Scientist: An arginine juts from a helix of our target, a bacterial antitoxin, into the light chain of an antibody Fv.

The target is: MGYYKTIEGKKYDGELLDHAEKMTSGSGDGRISMADAEKLIKAVKDGDSYTDIEKDSVSYIRKNYKWTDAADEWFRAEVKKWAATK

The starting design is: VH: QVQLVQSGAEVKKPGASVKVSCKASGYTFTDYAINWVRQAPGQGLEWMGWINTNSGDTNYAQKVQGRVTMTADTSTSTAYMDLRSLRSDDTAVYYCARGGKVWVNYYFGEMDVWGQGTTVTVSS VL: DIVMTQTPLSLSVTPGQPASISCKSSQSQPKNYAGADEYWYLQKPGQPPQLLIYEFLVRASGVPDRFSGSGSGTDFTLKISRVEAEDVGIYYCMQNYKGTLTFGQGTKVEIK

Modelled complex:
């Protein structure tokens, strides 16, 4: 089931990283927008669990991509809410 | 290899000042915040403040506000913590620690690399 | 001022048994408040502190999977599923609230 990307020896959720890459390339301003953040949350929640690889992938995306302030704040709150149900 | 190396131990009298240095290597200094954390003998950890090494912005703990100045010299990749008007209860080991990336909100608390500590003793 | 209260302050654990440390923030906040983040640090004897958990549940690089973090609102927990001799030291929770960092008082973990 795992589509993974390995970056500097660490495995990440390949689908999540592909989403982030797509959202920040092309003609936009290079930032993850509110609409993009909503798509990322849906992708994180697709399974019943919040796996270690998903946790690492979410943290990687937050650290290595730029976000609008609104998207960053909203996404962070939504991840906390999701994680608390597990 | 990512490394923070601090200046050596200091012995001071009450009322004096101390300036501890923290030299970074192995990473881009201006990409990460620097925190200062101290630990009195037999006591817990106490956060003193951070500096955003890119912007120069600082945030200090209330208990040391007005007595501390944190600076960064980007040309030497060195952070400094200057504590003034020393008291005996400032006796502690002082750590610098690399915080999170400066462009990520609320990430400065992720202190993944720590200096070796600098013992400051304040006695009459 | 924010106070982070850890319980217990001391633990004596038989090797191989689980351990659990609780941390409570005095700062009133919504359960999923984005302006706060929570951390766990371990200080082994004679060493600087080391990061164990950030974003309340993410293990730092090199931290074994027997360590886990959880939390909601103002209440956070560190669990060690099977304590090993190398896990001895003082565990600190820490909250970053809008850029102000506050450590808990520490929990000493020993092997009995």
């Amino acid at each position: 089931m795992g589509y993974y990307k390995t970056i500097e020896g660490k495995k990440y959720d390949g689908e999540l990283l592909d989403h982030a890459e797509k959202m920040t390339s092309g003609s936009g301003d290079g930032r993850i927008s509110m609409a993009d953040a909503e798509k990322l949350i849906k992708a994180v929640k697709d399974g019943d669990s919040y796996t270690d690889i998903e946790k690492d992938s979410v943290s990687y995306i937050r650290k290595n991509y730029k976000w609008t302030d609104a998207a960053d704040e909203w996404f962070r709150a939504e991840v906390k809410k999701w994680a608390a149900t597990k | 290899q990512v490394q923070l190396v601090q200046s050596g131990a200091e012995v001071k009298k009450p009322g004096a000042s101390v300036k501890v240095s923290c030299k970074a290597s192995g990473y881009t200094f201006t990409d990460y915040a620097i925190n200062w954390v101290r630990q009195a003998p037999g006591q817990g950890l106490e956060w003193m403040g951070w500096i955003n090494t890119n912007s120069g912005d600082t945030n200090y703990a209330q208990k040391v506000q007005g007595r501390v100045t944190m600076t960064a010299d980007t040309s030497t990749s060195t952070a400094y913590m200057d504590l003034r008007s020393l008291r005996s209860d400032d006796t502690a080991v002082y750590y610098c620690a690399r915080g999170g990336k400066v462009w990520v909100n609320y990430y400065f608390g992720e202190m993944d690399v720590w200096g070796q500590g600098t013992t400051v003793t304040v006695s009459s | 001022d924010i106070v982070m209260t850890q319980t217990p302050l001391s633990l004596s654990v038989t090797p191989g048994q689980p351990a659990s440390i609780s941390c409570k923030s005095s700062q009133s906040q919504p359960k999923n408040y984005a302006g706060a983040d929570e951390y766990w640090y371990l200080q082994k004897p004679g060493q600087p502190p080391q990061l164990l958990i950030y974003e309340f549940l993410v293990r730092a690089s090199g931290v074994p999977d027997r360590f886990s973090g959880s939390g909601s609102g103002t209440d956070f927990t560190l669990k060690i599923s099977r304590v090993e001799a190398e896990d001895v030291g003082i565990y600190y929770c820490m909250q970053n609230y809008k850029g102000t960092l506050t450590f808990g008082q520490g929990t000493k973990v020993e092997i009995k």

Colleague: That is R76. Numbering is sequential along each chain; binder residues are marked heavy or light, and the rest are the target's. Every structure and binding outcome here is computed, not measured.

Scientist: Heavy Y106 grazes R76, heavy Y107 rests against R62 and K63, and light F56 covers K80 and A83. Are heavy Y106F, heavy Y107H and light F56L together predicted to strengthen or weaken binding?

Colleague: Neither; predicted binding stays about the same. Both heavy positions loosen and the leucine keeps only K80, but heavy W103 meets K66, perhaps compensating.

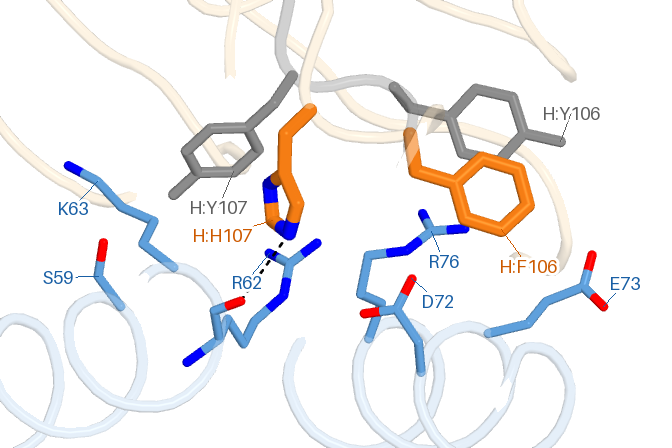
Heavy Y107H and Y106F near R62, K63 and R76, with old side chains gray, new ones orange and target residues blue. Each close-up shows one of several predicted models, with close polar atoms joined by dashes; a bond that most other predictions lack is treated as absent in the text.

Scientist: Light L57 touches Y50, K55 and A83, and light R59 pairs with D52. Are light L57F and R59V, with heavy Y107N, expected to increase affinity?

Colleague: No; little change is expected. The mutated positions mostly let go, possibly offset by new hydrogen bonds from heavy N105 to R62 and D69.

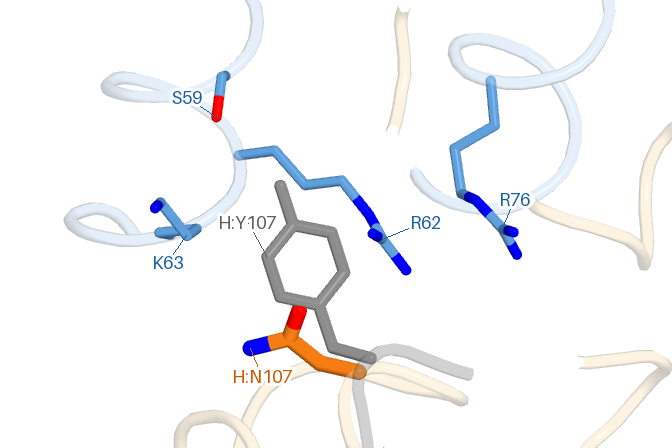
Heavy Y107N near R62 and K63.

Scientist: Light E55 lies against S59. True or false: light E55D and L57T, with heavy Y107F, strengthen binding.

Colleague: False; predicted binding weakens. The complex cannot be modelled reliably, so contacts offer no explanation.

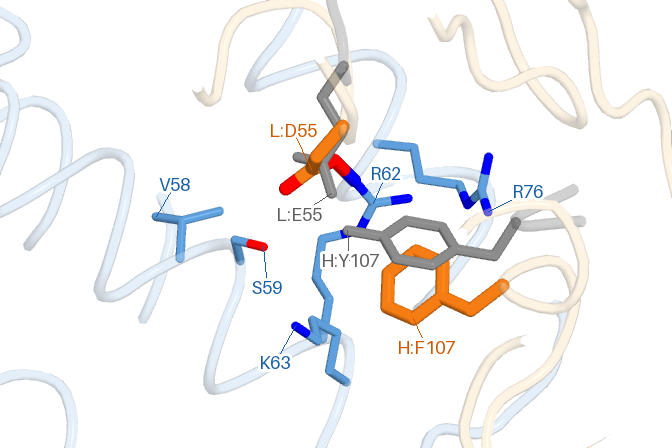
Heavy Y107F and light E55D near S59 and R62.

Scientist: Does heavy Y107F, against R62 and K63, strengthen or weaken predicted binding alongside light F56M?

Colleague: Neither. The phenylalanine preserves that packing, suggesting the hydroxyl is dispensable, while the methionine leaves K80 and A83.

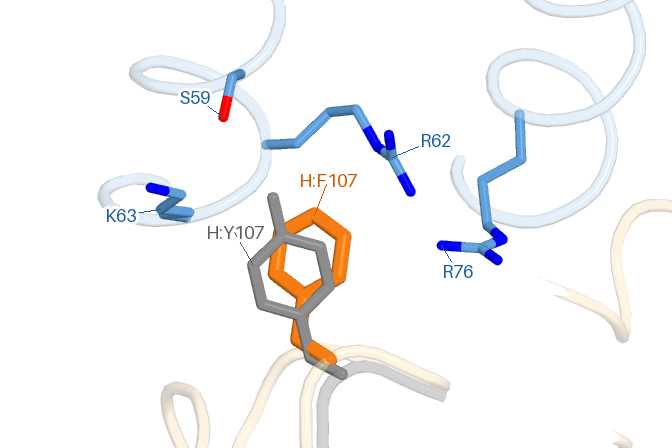
Heavy Y107F near R62 and K63.

Scientist: Heavy E110 forms a salt bridge with K63, and light Y33's backbone bonds to K80. Should heavy E110D with light Y33E increase affinity?

Colleague: No real change is expected. The aspartate keeps the bridge, and the glutamate only brushes K80 and K81. Gains and losses elsewhere may cancel.

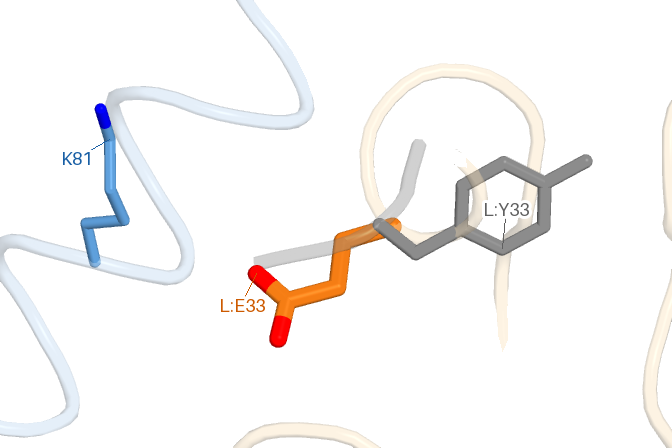
Light Y33E near K81.

Scientist: Light D37 pairs with R76, and light R59 with D52. True or false: light D37R and R59T, with heavy Y107F, strengthen binding.

Colleague: False; it is predicted to weaken. No trustworthy structure emerges, though an arginine facing R76 plausibly turns attraction into repulsion.

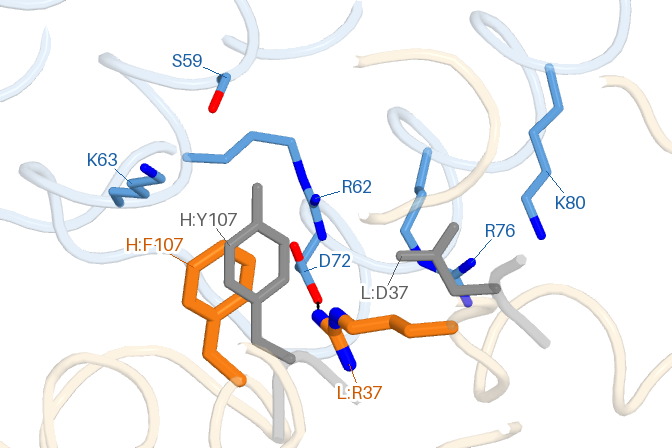
Light D37R and heavy Y107F near R62 and R76.

Scientist: Light Y54, in the framework, hydrogen-bonds to S59. Does light Y54I, with light D37E and heavy E110D at the salt bridges, strengthen or weaken binding?

Colleague: It is predicted to strengthen greatly, making this the incumbent, the design later trials build on. Light E37 bridges to R62 instead of R76, heavy D110 keeps K63, and light I54 skims S59 and K63. Light Y33 settles against K80 and K81. Glutamate's longer reach may help, but no mutation is isolated.

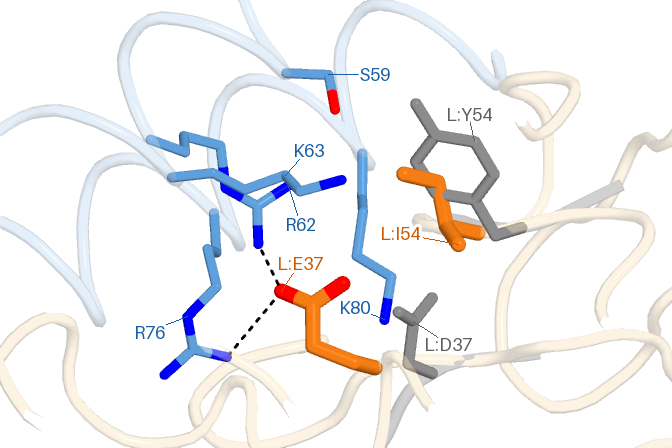
Light D37E and Y54I near S59, R62 and R76.

Scientist: Light Y33 and F56 now both lean on K80. Are light Y33F and F56M expected to increase affinity?

Colleague: No; a decrease is expected. Light F33 loses K81 and the methionine disengages. Light F56M was tolerated earlier, which tentatively points to the tyrosine's loss.

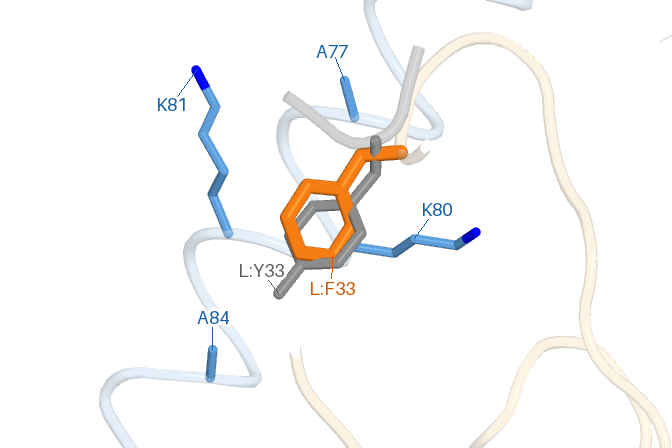
Light Y33F near K80 and K81.

Scientist: Heavy N54 has no lasting contact, and light G35 grazes R76. True or false: heavy N54S with light G35H strengthens binding.

Colleague: True, predicted binding improves, and both carry forward. The histidine hydrogen-bonds to E73, offering a side chain where glycine has none. It seems the likelier contributor, since the serine stays off the target.

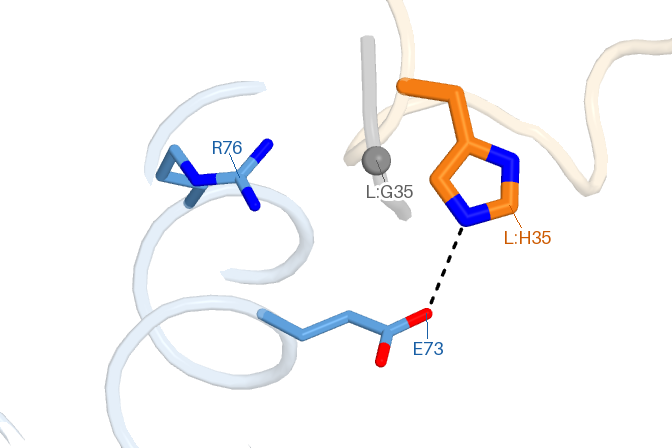
Light G35H near E73 and R76.

Scientist: Light Y33 covers A77, K80 and K81; light A34 touches E73 and A77 and bonds through its backbone to R76; light E37 pairs with R62. Do light Y33R, A34V and E37D strengthen or weaken binding?

Colleague: They are predicted to weaken it sharply. The aspartate bridges to R62 and R76, but the ring's packing and the backbone bond to R76 vanish. Charge pairing apparently cannot replace close fit along this helix.

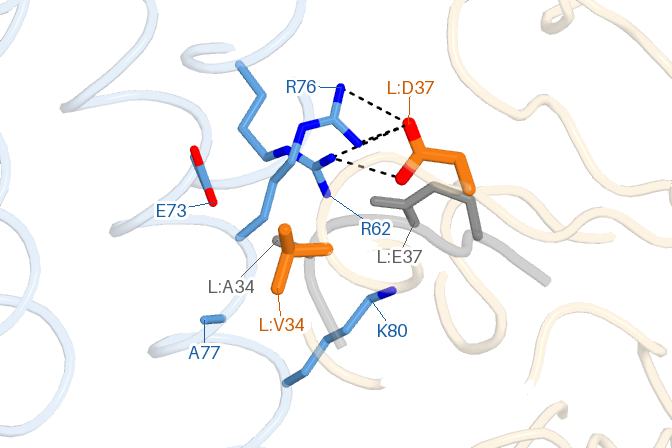
Light A34V and E37D near R62, E73 and R76.

Scientist: Light E38 pairs with K80, where light Y33 also rests. Should light Y33F with light E38D increase affinity?

Colleague: No; a decrease is expected. Light F33 makes only a backbone bond to K80, and the aspartate loses the bridge, probably being too short.

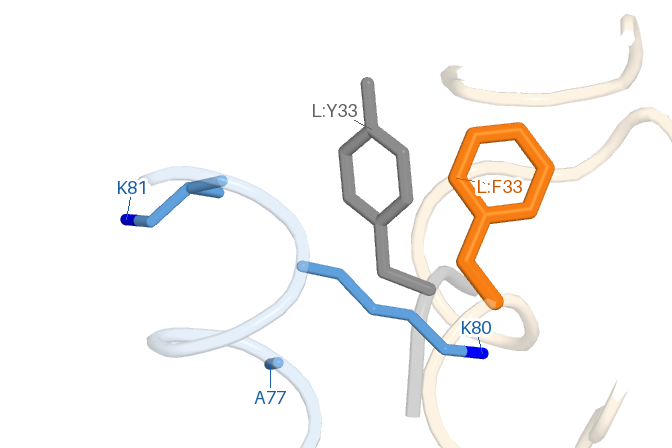
Light Y33F near A77, K80 and K81.

Scientist: Heavy Y107 now lies against R76, while heavy Y106 and light Q29 hold nothing steadily. True or false: heavy Y106L, heavy Y107R and light Q29D strengthen binding.

Colleague: True, modelled binding improves, giving a new incumbent. Heavy L106 nestles against R76, and heavy N105 bonds to D69 and, through its backbone, R76. These gains seem to outweigh placing heavy R107 near the similarly charged R62 and losing heavy D110's bridge. Light D29 stays unengaged.

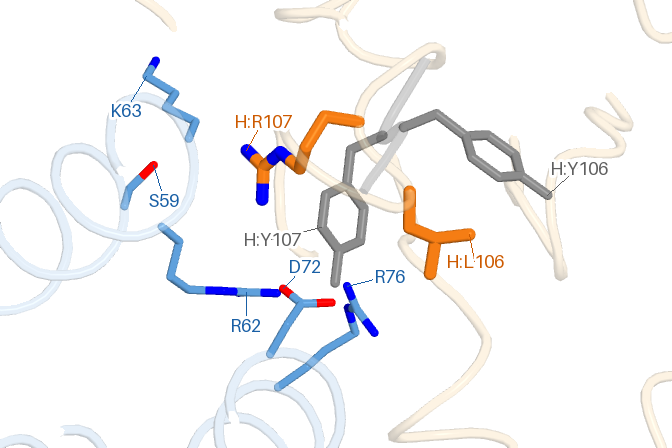
Heavy Y107R and Y106L near R62 and R76.

Scientist: Heavy K101 hydrogen-bonds to N64, heavy V104 touches K63, and light E38 pairs with K80. Do heavy K101I, heavy V104Q and light E38Y strengthen or weaken binding?

Colleague: They are predicted to weaken it. The glutamine finds R62's backbone and heavy R107 finds D72, but losing the N64 bond, the K80 bridge and light E37's bridge to R62 probably costs more.

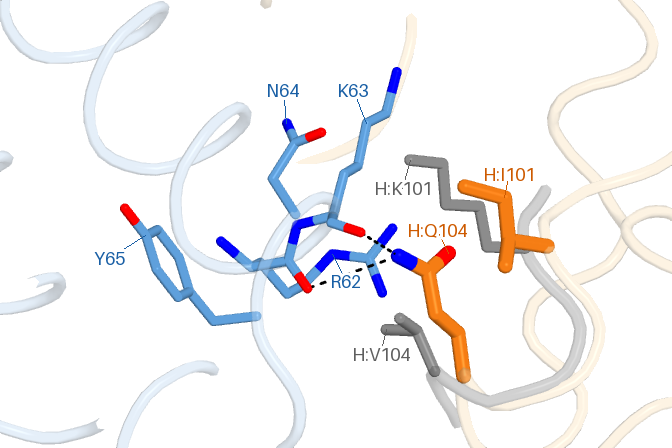
Heavy V104Q and K101I near R62, K63 and N64.

Scientist: Heavy W103 rests on K66, light L57 on Y50, K55 and A83, and light R59 pairs with D52. Should heavy W103F with light L57N and R59N increase affinity?

Colleague: No; a large decrease is expected. The phenylalanine spreads across N64, Y65 and K66, but light N57 retains only K55, the D52 bridge breaks, and heavy K101 and N105 lose their hydrogen bonds. The damage is probably shared.

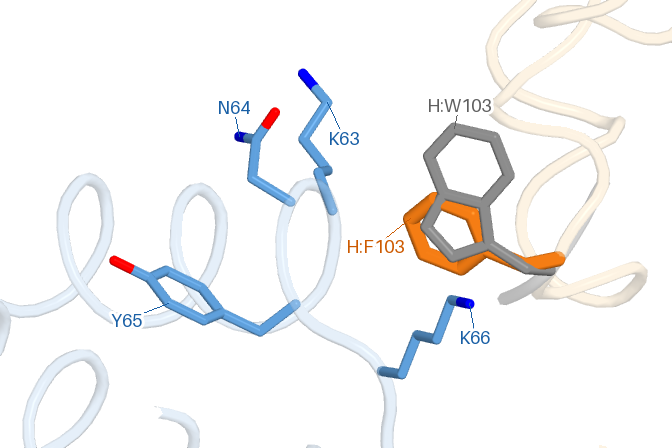
Heavy W103F near N64, Y65 and K66.

Scientist: Light N32 skims K80, and light Y33 covers A77, K80 and K81. True or false: light N32F and Y33F strengthen binding.

Colleague: False; predicted binding gets much weaker. Local contacts persist, and only heavy N105's backbone bond to R76 goes, which hardly explains so large a drop.

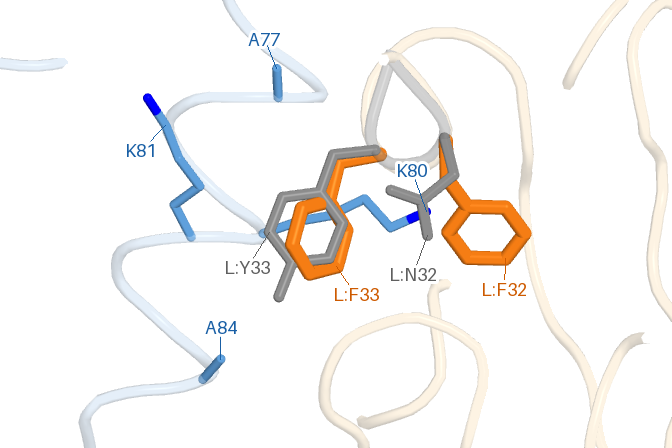
Light Y33F and N32F near K80 and K81.

Scientist: Heavy L106 touches R76, light E55 bonds to S59 and bridges to R62, and light R59 holds D52. Does heavy L106Y with light E55W and R59L strengthen or weaken binding?

Colleague: It is predicted to weaken greatly. The tryptophan lies against V58, R62 and V79, but those polar links disappear and the tyrosine leaves R76. Bulk seems a poor substitute for matched charge here.

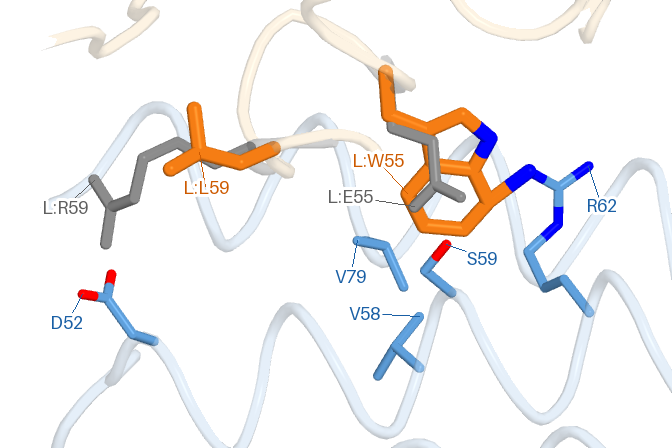
Light E55W and R59L near D52, S59 and R62.

Scientist: Heavy D110 just brushes K63, while light E37 bridges to R62 and R76 and lies along R76. Should reverting them, with heavy D110E and light E37D, increase affinity?

Colleague: No; a large decrease is expected. The K63 bridge returns and light D37 keeps its bridges, but its packing against R76 goes, as does heavy N105's backbone bond there. Glutamate's extra methylene may matter for fit, though the mutations are not separated.

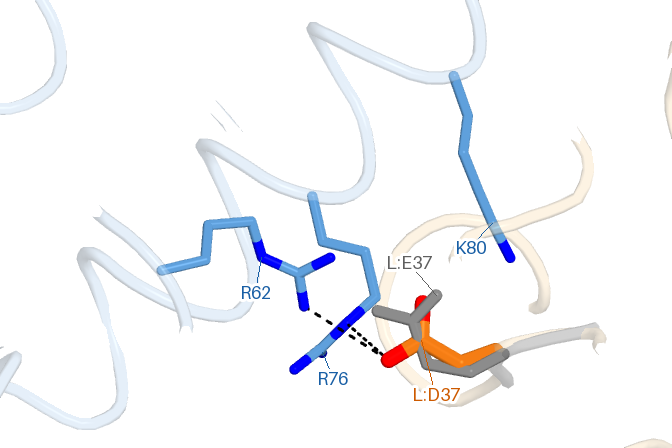
Light E37D near R62, R76 and K80.

Scientist: Heavy W103 meets K66, heavy L106 meets R76, and light F56 covers K80 and A83. True or false: heavy W103F, heavy L106N and light F56I strengthen binding.

Colleague: False; predicted binding falls steeply. The phenylalanine adds N64 and Y65, but the isoleucine loses A83, the asparagine scarcely reaches R76, and heavy N105 releases D69 and R76. A polar amide probably suits arginine's hydrocarbon stem less than leucine does.

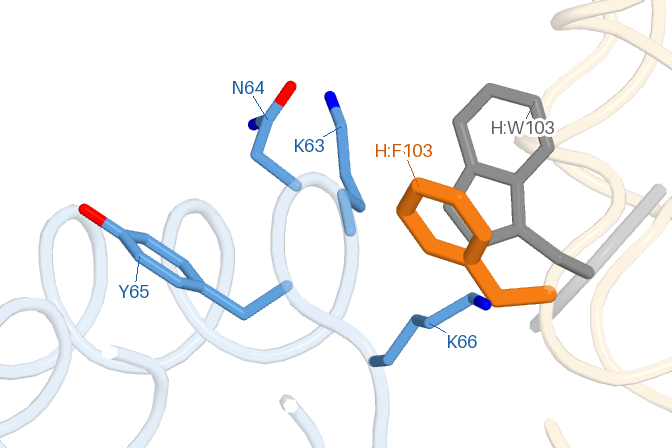
Heavy W103F near N64, Y65 and K66.

Scientist: Which design comes out best?

Colleague: The incumbent, carrying heavy N54S, Y106L, Y107R and E110D with light Q29D, G35H, D37E and Y54I, is predicted to bind far better than the start, with a confidently modelled interface.

Its sequence is: VH: QVQLVQSGAEVKKPGASVKVSCKASGYTFTDYAINWVRQAPGQGLEWMGWINTSSGDTNYAQKVQGRVTMTADTSTSTAYMDLRSLRSDDTAVYYCARGGKVWVNLRFGDMDVWGQGTTVTVSS VL: DIVMTQTPLSLSVTPGQPASISCKSSQSDPKNYAHAEEYWYLQKPGQPPQLLIIEFLVRASGVPDRFSGSGSGTDFTLKISRVEAEDVGIYYCMQNYKGTLTFGQGTKVEIK

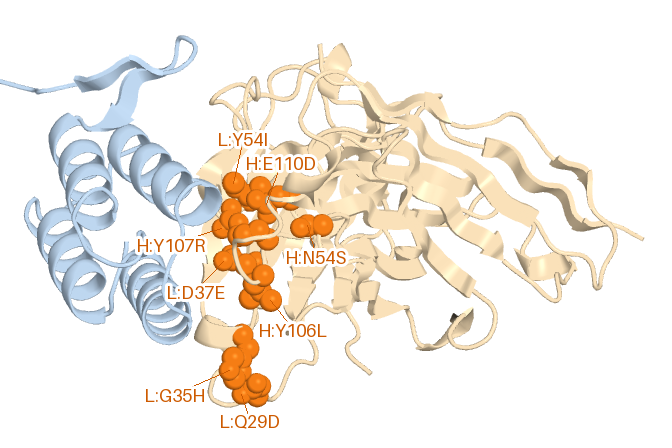
The final complex, with the target pale blue, the binder pale orange and mutated side chains as orange spheres.

Scientist: So what does this target want?

Colleague: The predictions favor long acidic side chains facing its basic helices: light E37 at R62 and R76, light E38 at K80, and light E55 at S59 and R62. They also favor a close fit around R76, from heavy L106 and the backbones of heavy N105 and light A34. Tyrosine at light 33 and hydrophobic light F56 and L57 supply further packing, while heavy K101, heavy W103 and light R59 hold N64, K66 and D52.

Heavy 107 accepts varied side chains, and the K63 salt bridge looks dispensable. The predictions disfavor shortening those glutamates or making them aromatic, putting positive charge at light 37 or phenylalanine at light 33, and making the contacting leucines polar. Because the mutations come in groups, each preference remains an inference.